# Side-chain swaps in a minibinder for an Arthrobacter HPt domain

The target is an HPt (histidine phosphotransfer) domain-containing protein from Arthrobacter. Its site is a mostly helical surface mixing charged, polar and hydrophobic side chains, and the binder, a 92-residue miniprotein, meets it with its first two helices. All structures and binding outcomes here are computed predictions, not measurements.

Target sequence: MTVTMLPLVCTATLHSLEESLDGEQALCRSFVCRYVDMWPQRFNRICDAVTTGQKDDAMDAALSLRSSSMMVGAARLGELATDLIRSLEGGCPGAAAKTLPALQLCGNQTAYHLKTSYVNAA

Starting binder: DEKLKFAAQQAVYGQKDLVDFIKDSDDLEEKKKLVETAEKLMKKFLKEIDEESDSSSDSKELVAKAKIKLEEYEDIIEDFAEELKKEEKKNN

Predicted starting complex, target first:
């Protein structure tokens, strides 16, 4: 199973998040809105840490991205974060850096999709 | 072993994100709901870690590190809960 087989967003996971928030849809939208708004900053942190060889900070940022992505149902971005984590654990900084363009594209697409189809949709 | 590592990482980073969200929120009712959510998820995450620990015999250090971090976040969440009760009493 490749990353391109995963949807950008798994709607079942978004519904599970709503349930975890006691069915509070406005709170869930606020939660997802925060995730969307944080994406540029999260990517910049990952990119800076990877390109300057700061493995511990890159790992922290990637784990944070994976956790938040899985919580909101950002399945494809979450899998790319998992790939990044594996590259960092394997001590392959060149491989980690090579994932950054795909990560940026997927994250931009995911943030746009969540904003337009969930956060702003009512 | 991989499942336990994932469960521990998800719990620690999930609770951290909730703590940060509570800090960043400007809405008293939102903060109260987030504190309640964080308490519920803390119990769920700890249960998941314990379930995966039972299936792995070499997990003690990983679990201990995760629980230290989760305890730190629980202390912060409890402080939020106390401050929100004080704010509610002032406003009522």
């Amino acid at each position: 199973m490749t990353v391109t087989m995963l949807p950008l967003v798994c709607t079942a996971t978004l519904h599970s998040l709503e349930e975890s928030l006691d069915g509070e849809q406005a709170l869930c939208r606020s939660f997802v809105c925060r995730y969307v708004d944080m994406w540029p900053q999260r990517f910049n942190r990952i990119c800076d840490a990877v390109t300057t060889g700061q493995k511990d900070d890159a790992m922290d940022a990637a784990l944070s991205l994976r956790s938040s992505s899985m919580m909101v149902g950002a399945a494809r971005l979450g899998e790319l974060a998992t790939d990044l984590i594996r590259s960092l654990e394997g001590g392959c900084p060149g491989a980690a850096a090579k994932t950054l363009p795909a990560l940026q594209l997927c994250g931009n697409q995911t943030a746009y999709h969540l904003k337009t189809s969930y956060v702003n949709a009512a | 072993d991989e499942k336990l590592k994932f469960a521990a990482q998800q719990a620690v980073y999930g609770q951290k994100d909730l703590v940060d969200f509570i800090k960043d929120s400007d809405d008293l009712e939102e903060k109260k709901k987030l504190v309640e959510t964080a308490e519920k998820l803390m119990k769920k995450f700890l249960k998941e870690i314990d379930e995966e620990s039972d299936s792995s015999s070499d997990s003690k250090e990983l679990v201990a590190k995760a629980k230290i971090k989760l305890e730190e976040y629980e202390d912060i969440i409890e402080d939020f809960a106390e401050e929100l009760k004080k704010e509610e009493k002032k406003n009522n």

Binder helix 1 runs past target Leu63, Ser67, Phe31 and Arg34, while helix 2 lies by target Leu21, Asp22 and Leu27. Each candidate makes its swaps in the incumbent, the best binder so far, and is compared with it.

## K5E, D17N and F21Y

Would these swaps be expected to raise or lower binding?

Result: Neither; binding likely stays about the same. Binder Glu5 puts like charge beside target Glu89, where lysine made a salt bridge. Asn17 trades bridges to target Arg34 and Arg42 for a hydrogen bond to Arg34. Tyr21 keeps phenylalanine's packing and adds hydrogen bonds to the backbone of target Ser30 and Phe31. Gains and losses may cancel, and the incumbent stays.

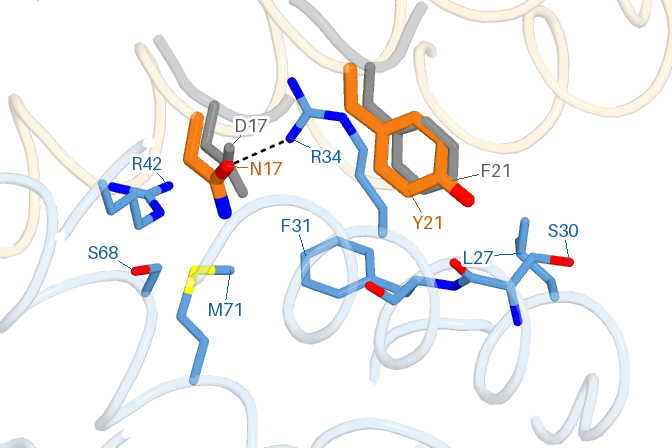
F21Y and D17N near target Ser30, Phe31, Arg34 and Arg42, with old side chains gray, new ones orange and target residues blue. The close-ups each come from a single predicted structure, whose polar contacts are dashed; some don't hold up in repeat predictions, and the text doesn't count them.

## Y13F, G14L and D24N

Does this candidate show enhanced predicted affinity?

Result: No, greatly diminished. It cannot be placed reliably, so only the old contacts offer clues. Binder Tyr13 hydrogen-bonds to target Asp60, which phenylalanine's side chain cannot do. Gly14 lies close enough for a backbone hydrogen bond to target Ser67, so leucine may not fit. Asn24 lacks the charge that paired with target Arg34.

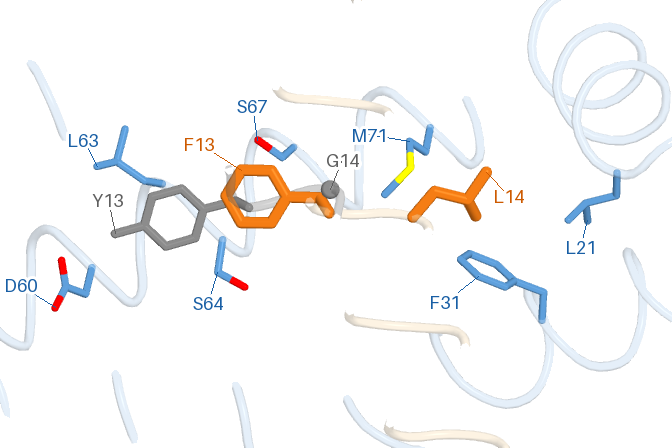
Y13F and G14L with target Asp60, Leu63, Ser64 and Ser67.

## Q9L, Q10L and E30I

Are these swaps predicted to be harmful or helpful?

Result: Very harmful, apparently. No dependable arrangement emerges. In the incumbent, Gln9, Gln10 and Glu30 hydrogen-bond to target Arg66, the Ser67 backbone and Ser30, respectively. Hydrocarbon side chains cannot replace those bonds, which may explain the loss.

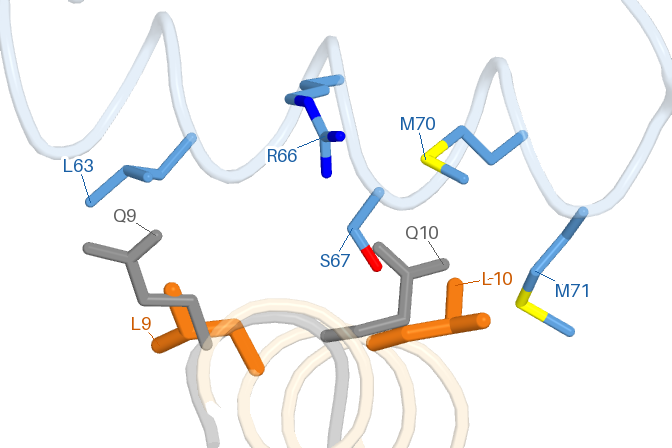
Q9L and Q10L with target Leu63, Arg66, Ser67 and Met70.

## Y13K, D20Q and E30F

Do these swaps improve, impair or maintain modelled binding?

Result: They likely impair it severely. The binding mode is uncertain. Binder Lys13 could in principle pair with target Asp60, but lacks the ring that rests against target Leu63 and Ser64. Binder Asp20 only grazed target Arg34, while Phe30 gives up hydrogen bonding to target Ser30.

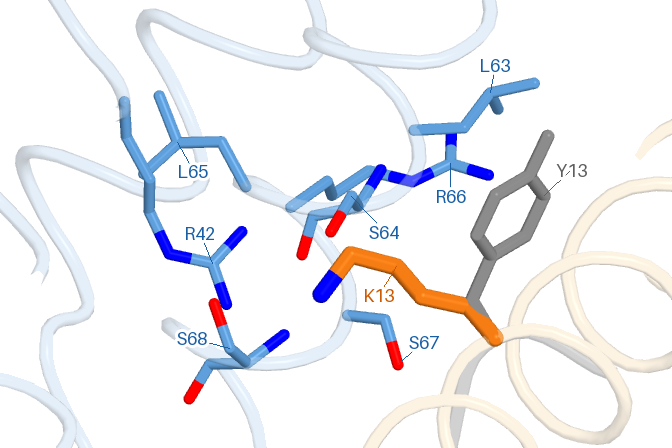
Y13K, laid onto the earlier design's pose, near target Leu63, Ser64 and Ser67.

## K5Y, L34K and T37L

How do these swaps look for predicted binding?

Result: Poor; it deteriorates. Binder Tyr5 loses the salt bridge and only brushes target Glu89. Lys34 and Leu37 still meet target Leu27 and Leu21, respectively, but binder Glu30 loses its hold on target Leu27 and Ser30. A charge beside the target's leucines may be unwelcome, though the swaps cannot be separated.

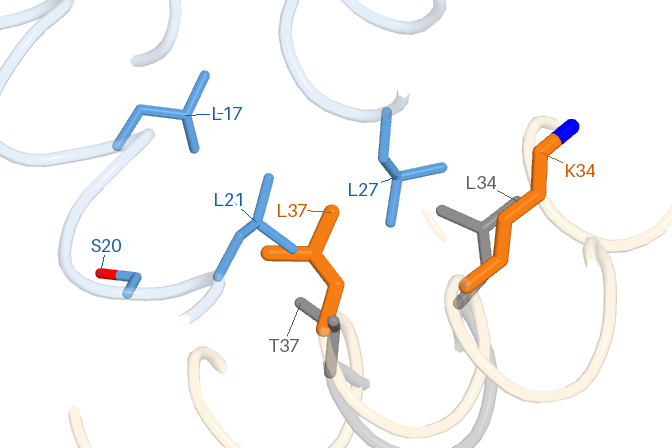
L34K and T37L with target Ser20, Leu21 and Leu27.

## F6A, Y13A and L34A

Is this candidate predicted to bind more tightly than the incumbent?

Result: No, far less tightly. It finds no convincing placement. Binder Phe6 covered target Arg66 and Met70, Tyr13 covered target Asp60, Leu63 and Ser64, and Leu34 met target Leu27. Alanine's methyl group probably leaves much of that surface bare.

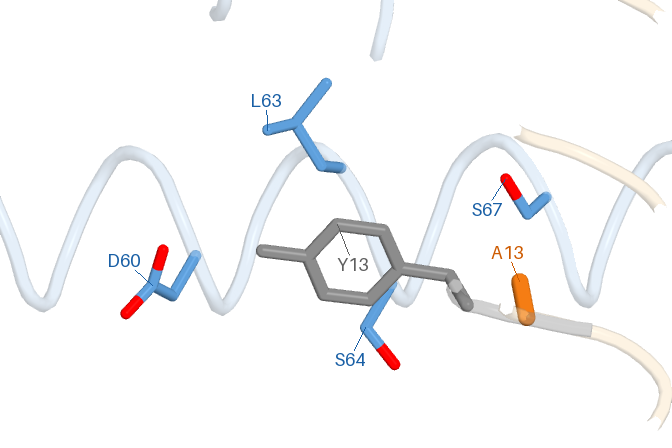
Y13A with target Asp60, Leu63, Ser64 and Ser67.

## Y13H, D17Q and D20Q

Would these swaps be expected to raise or lower binding?

Result: Lower it sharply, most likely. The pose is unresolved. Binder His13 is aromatic but shorter than tyrosine and may not reach target Asp60. Gln17 and Gln20 remove negative charge near target Arg34, although the earlier candidate with a neutral Asn17 held its ground.

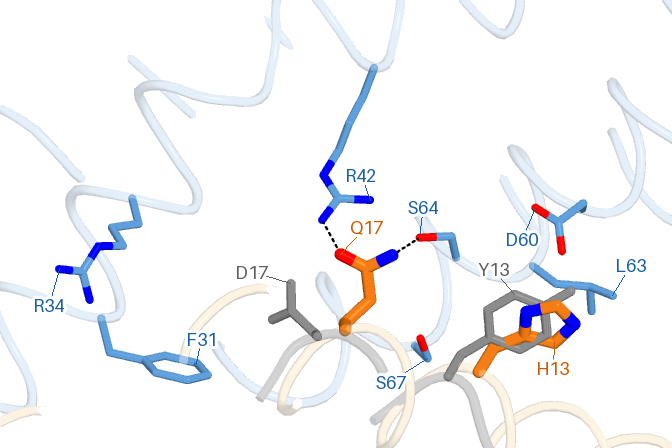
Y13H and D17Q with target Arg34, Arg42, Asp60 and Leu63.

## F6Y, E36K and F45Y

Does this candidate show enhanced predicted affinity?

Result: Yes, enhanced. Binder Glu36 sat beside the like-charged target Asp22, and Lys36 turns that into a salt bridge. Tyr6 stays against target Arg66 but leaves Met70, and Tyr45 makes a faint new contact with target Met71. The charge reversal is a plausible cause, though it is not tested alone. All three swaps carry forward in the new incumbent.

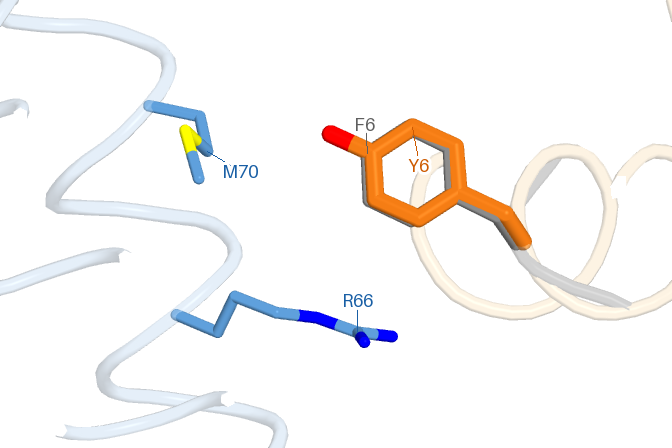
F6Y with target Arg66 and Met70.

## Y13L, F21D and E30R

Are these swaps predicted to be harmful or helpful?

Result: Strongly harmful, apparently. No trustworthy complex forms in the model. Binder Leu13 cannot offer target Asp60 a side-chain hydrogen bond, and Asp21 puts a small charged group where a ring lay against target Phe31. Arg30 also reverses the charge beside target Leu27 and Ser30. Losing both rings probably matters.

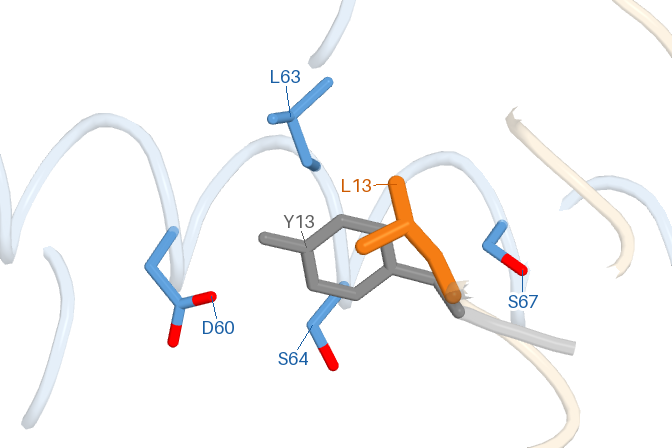
Y13L with target Asp60, Leu63, Ser64 and Ser67.

## Y13S, D24E and K40A

Do these swaps improve, impair or maintain modelled binding?

Result: They likely impair it greatly. Binder Ser13 only skims target Leu63 and Ser67 and misses Asp60, suggesting that a hydroxyl is of little use without tyrosine's reach. Binder Glu24 preserves the bridge to target Arg34, while Ala40 loses the one to target Asp22. New hydrogen bonds elsewhere do not appear to compensate.

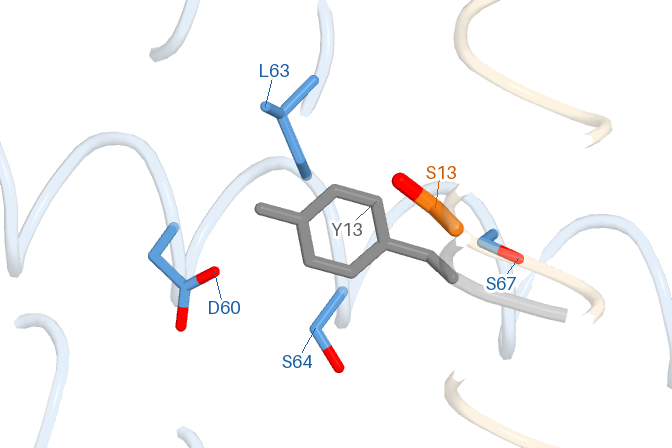
Y13S with target Asp60, Leu63, Ser64 and Ser67.

## K5L, F21V and D24M

How do these swaps look for predicted binding?

Result: Very poor; it deteriorates steeply. Binder Leu5 and Met24 give up salt bridges to target Glu89 and Arg34, although binder Glu30 now pairs with that arginine. The smaller Val21 still touches target Phe31 and Arg34 but not Ser30. Reduced packing and lost charge pairs may add up.

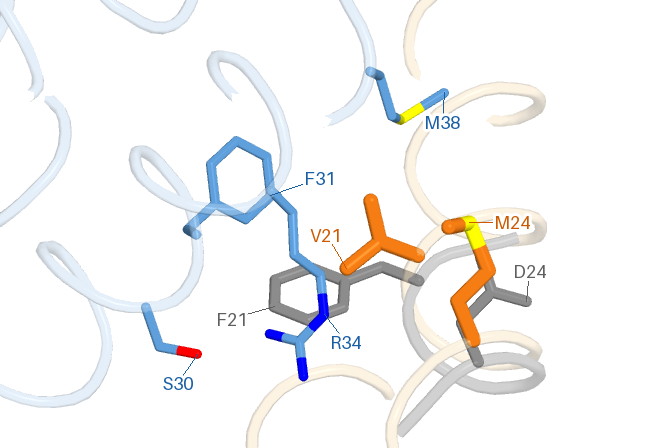
F21V and D24M with target Ser30, Phe31, Arg34 and Met38.

## E30K, L34M and K40I

Is this candidate predicted to bind more tightly than the incumbent?

Result: No, about as tightly. Binder Lys30 preserves glutamate's contact with target Leu27 and hydrogen bond to Ser30, so the sign of the charge seems unimportant. Flexible Met34 reaches target Leu21 and Phe31 as well as Leu27, perhaps offsetting the bridge to target Asp22 that Ile40 loses. The incumbent stays.

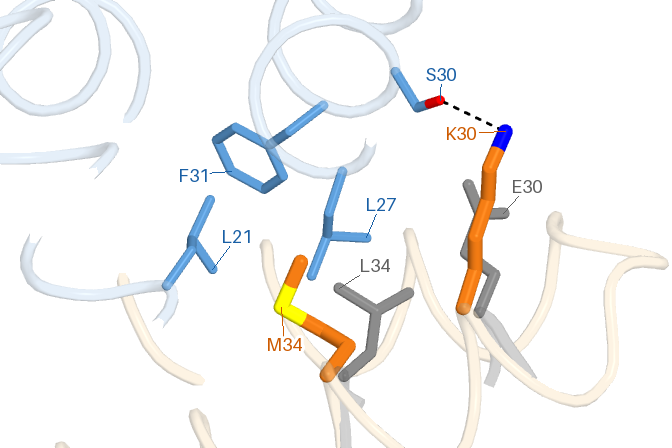
E30K and L34M with target Leu21, Leu27, Ser30 and Phe31.

## Q10T, D20E and Y45V

Would these swaps be expected to raise or lower binding?

Result: Lower it substantially, most likely. Binder Thr10 contacts target Met70 in place of Ser67, Glu20 remains marginal at target Arg34, and Val45 loses a faint touch on target Met71. These small changes do not readily explain the drop. Threonine and valine both branch near the backbone and may suit their helices poorly.

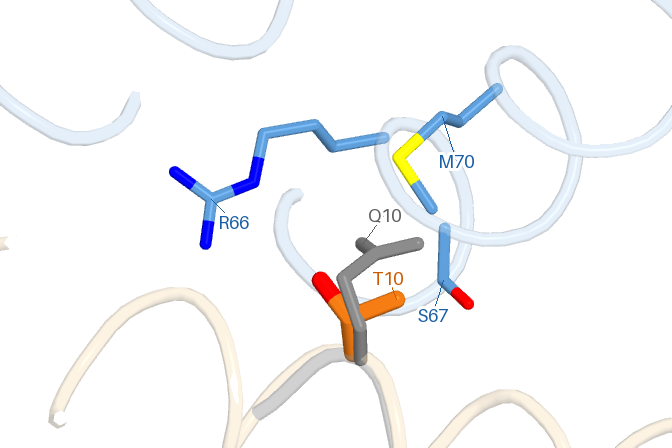
Q10T with target Arg66, Ser67 and Met70.

## L18P, T37S and K40A

Does this candidate show enhanced predicted affinity?

Result: No, greatly diminished. Its position on the target is uncertain. Binder Leu18 had little contact with target Phe31, but proline there probably disrupts helix 1. Ser37 removes a methyl group near target Leu21, and Ala40 cannot pair with target Asp22.

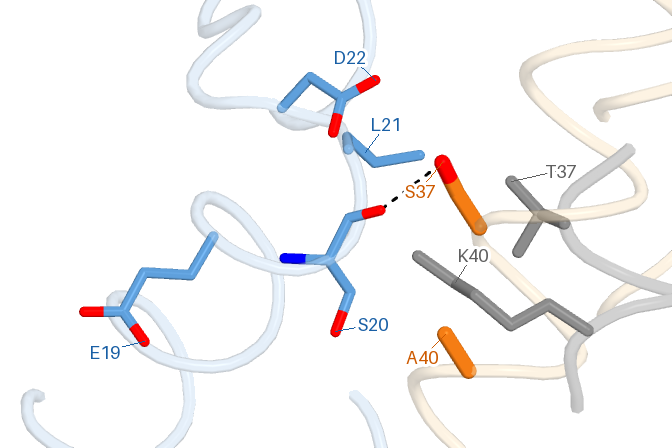
T37S and K40A with target Glu19, Ser20, Leu21 and Asp22.

## Q10N, D17G and F21H

Are these swaps predicted to be harmful or helpful?

Result: Neither, apparently. Binder Asn10 only brushes target Ser67 and Met70, and Gly17 loses the bridge to target Arg42. His21 keeps a ring against target Phe31 and Arg34, and binder Lys33 gains a bridge to target Asp22. Aspartate at position 17 thus seems dispensable, but the incumbent stays.

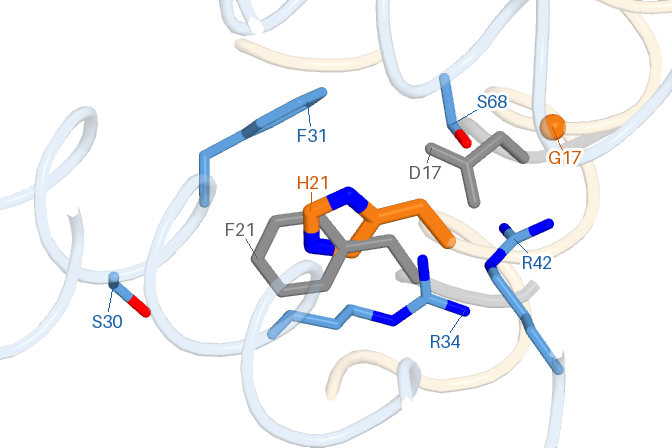
F21H and D17G with target Ser30, Phe31, Arg34 and Arg42.

## K5N, D17N and K40E

Do these swaps improve, impair or maintain modelled binding?

Result: They likely maintain it. Binder Asn5, Asn17 and Glu40 lose bridges to target Glu89, Arg42 and Asp22, respectively. In return, Asn17 hydrogen-bonds to target Arg34 and binder Glu2 pairs with target Arg86. The lost pairs may be worth little, as is common where water competes for charges. The incumbent stays.

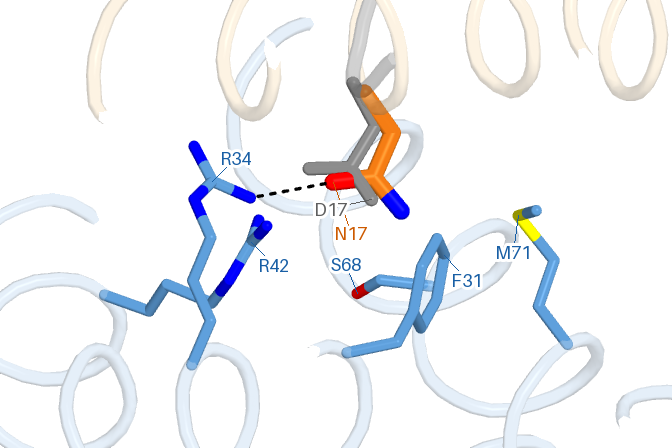
D17N with target Phe31, Arg34 and Arg42.

## Y6I, F21L and K33H

How do these swaps look for predicted binding?

Result: Poor; it weakens. The binder shifts on the target. Its Ile6 loses tyrosine's contact with target Arg66, and Leu21 moves from target Ser30 toward Met38 while keeping Phe31 and Arg34. His33 trades a salt bridge with target Glu24 for a hydrogen bond to Ser30. The old rings may have helped seat helix 1.

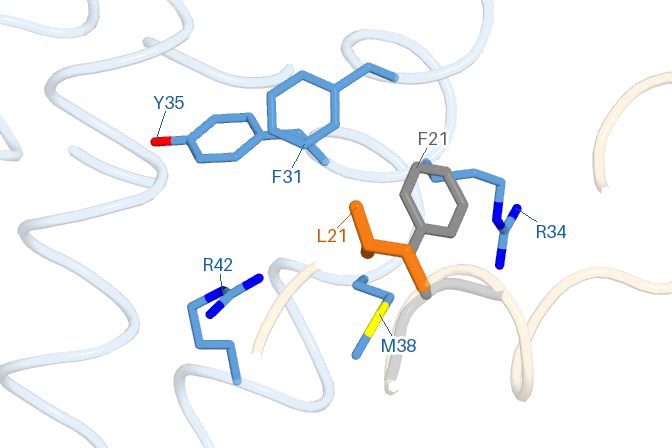
F21L near target Phe31, Arg34 and Met38, with the old binder laid onto the new pose.

## D1N, F21Y and D54K

Is this candidate predicted to bind more tightly than the incumbent?

Result: Yes, more tightly. Binder Tyr21 keeps the ring against target Phe31 and Arg34 and adds hydrogen bonds to the backbone of Ser30 and Phe31, while binder Glu30 loses its bond to Ser30. Positions 1 and 54 make no lasting target contact before or after. Tyrosine is the visible gain, but it brought no net benefit alongside K5E and D17N, and the distant swaps may help by removing negative charge. All three carry forward.

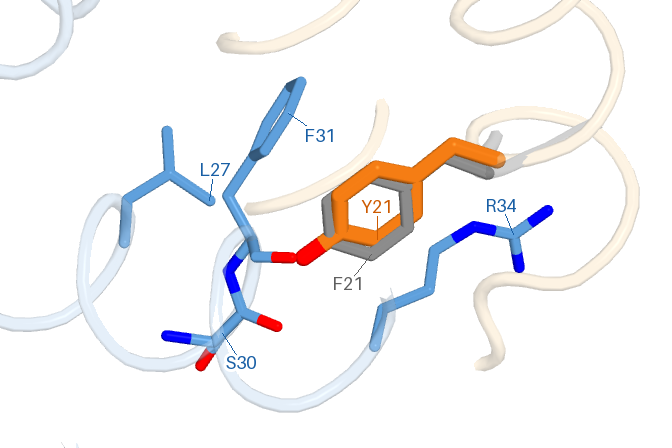
F21Y with target Leu27, Ser30, Phe31 and Arg34.

## What this target wants from a binder

The best design carries D1N, F6Y, F21Y, E36K, F45Y and D54K. It is predicted to bind far better than the start, with a confidently modelled interface.

Final binder: NEKLKYAAQQAVYGQKDLVDYIKDSDDLEEKKKLVKTAEKLMKKYLKEIDEESKSSSDSKELVAKAKIKLEEYEDIIEDFAEELKKEEKKNN

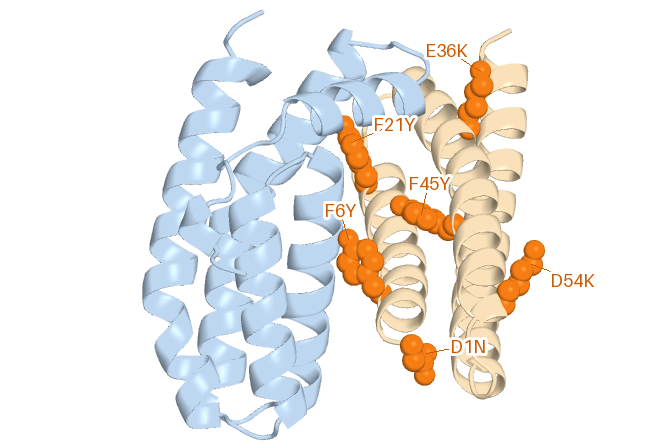
The final complex, with the target pale blue, the binder pale orange and side chains that differ from the start as orange spheres.

The predictions favor aromatic side chains along binder helix 1. Tyr13 has the strongest case: it covers target Leu63 and Ser64 and hydrogen-bonds to Asp60, and every candidate replacing it fares far worse, though always with other swaps. Position 21 suits a ring against target Phe31 and Arg34, ideally tyrosine, which also reaches the target backbone. A ring at position 6 covers target Arg66.

Around these, the predictions favor keeping binder Gly14 close to target Ser67, amides at positions 9 and 10, and Asp24 paired with target Arg34. On helix 2, they favor leucine or methionine at 34 and threonine at 37 against target Leu27 and Leu21, with Lys33 and Lys36 facing target Glu24 and Asp22. The salt bridges from binder positions 5, 17 and 40 appear negotiable.

Although no swap is tested alone, the predictions argue against shrinking the aromatic anchors, replacing several hydrogen-bonding side chains with hydrocarbon, and putting proline inside helix 1.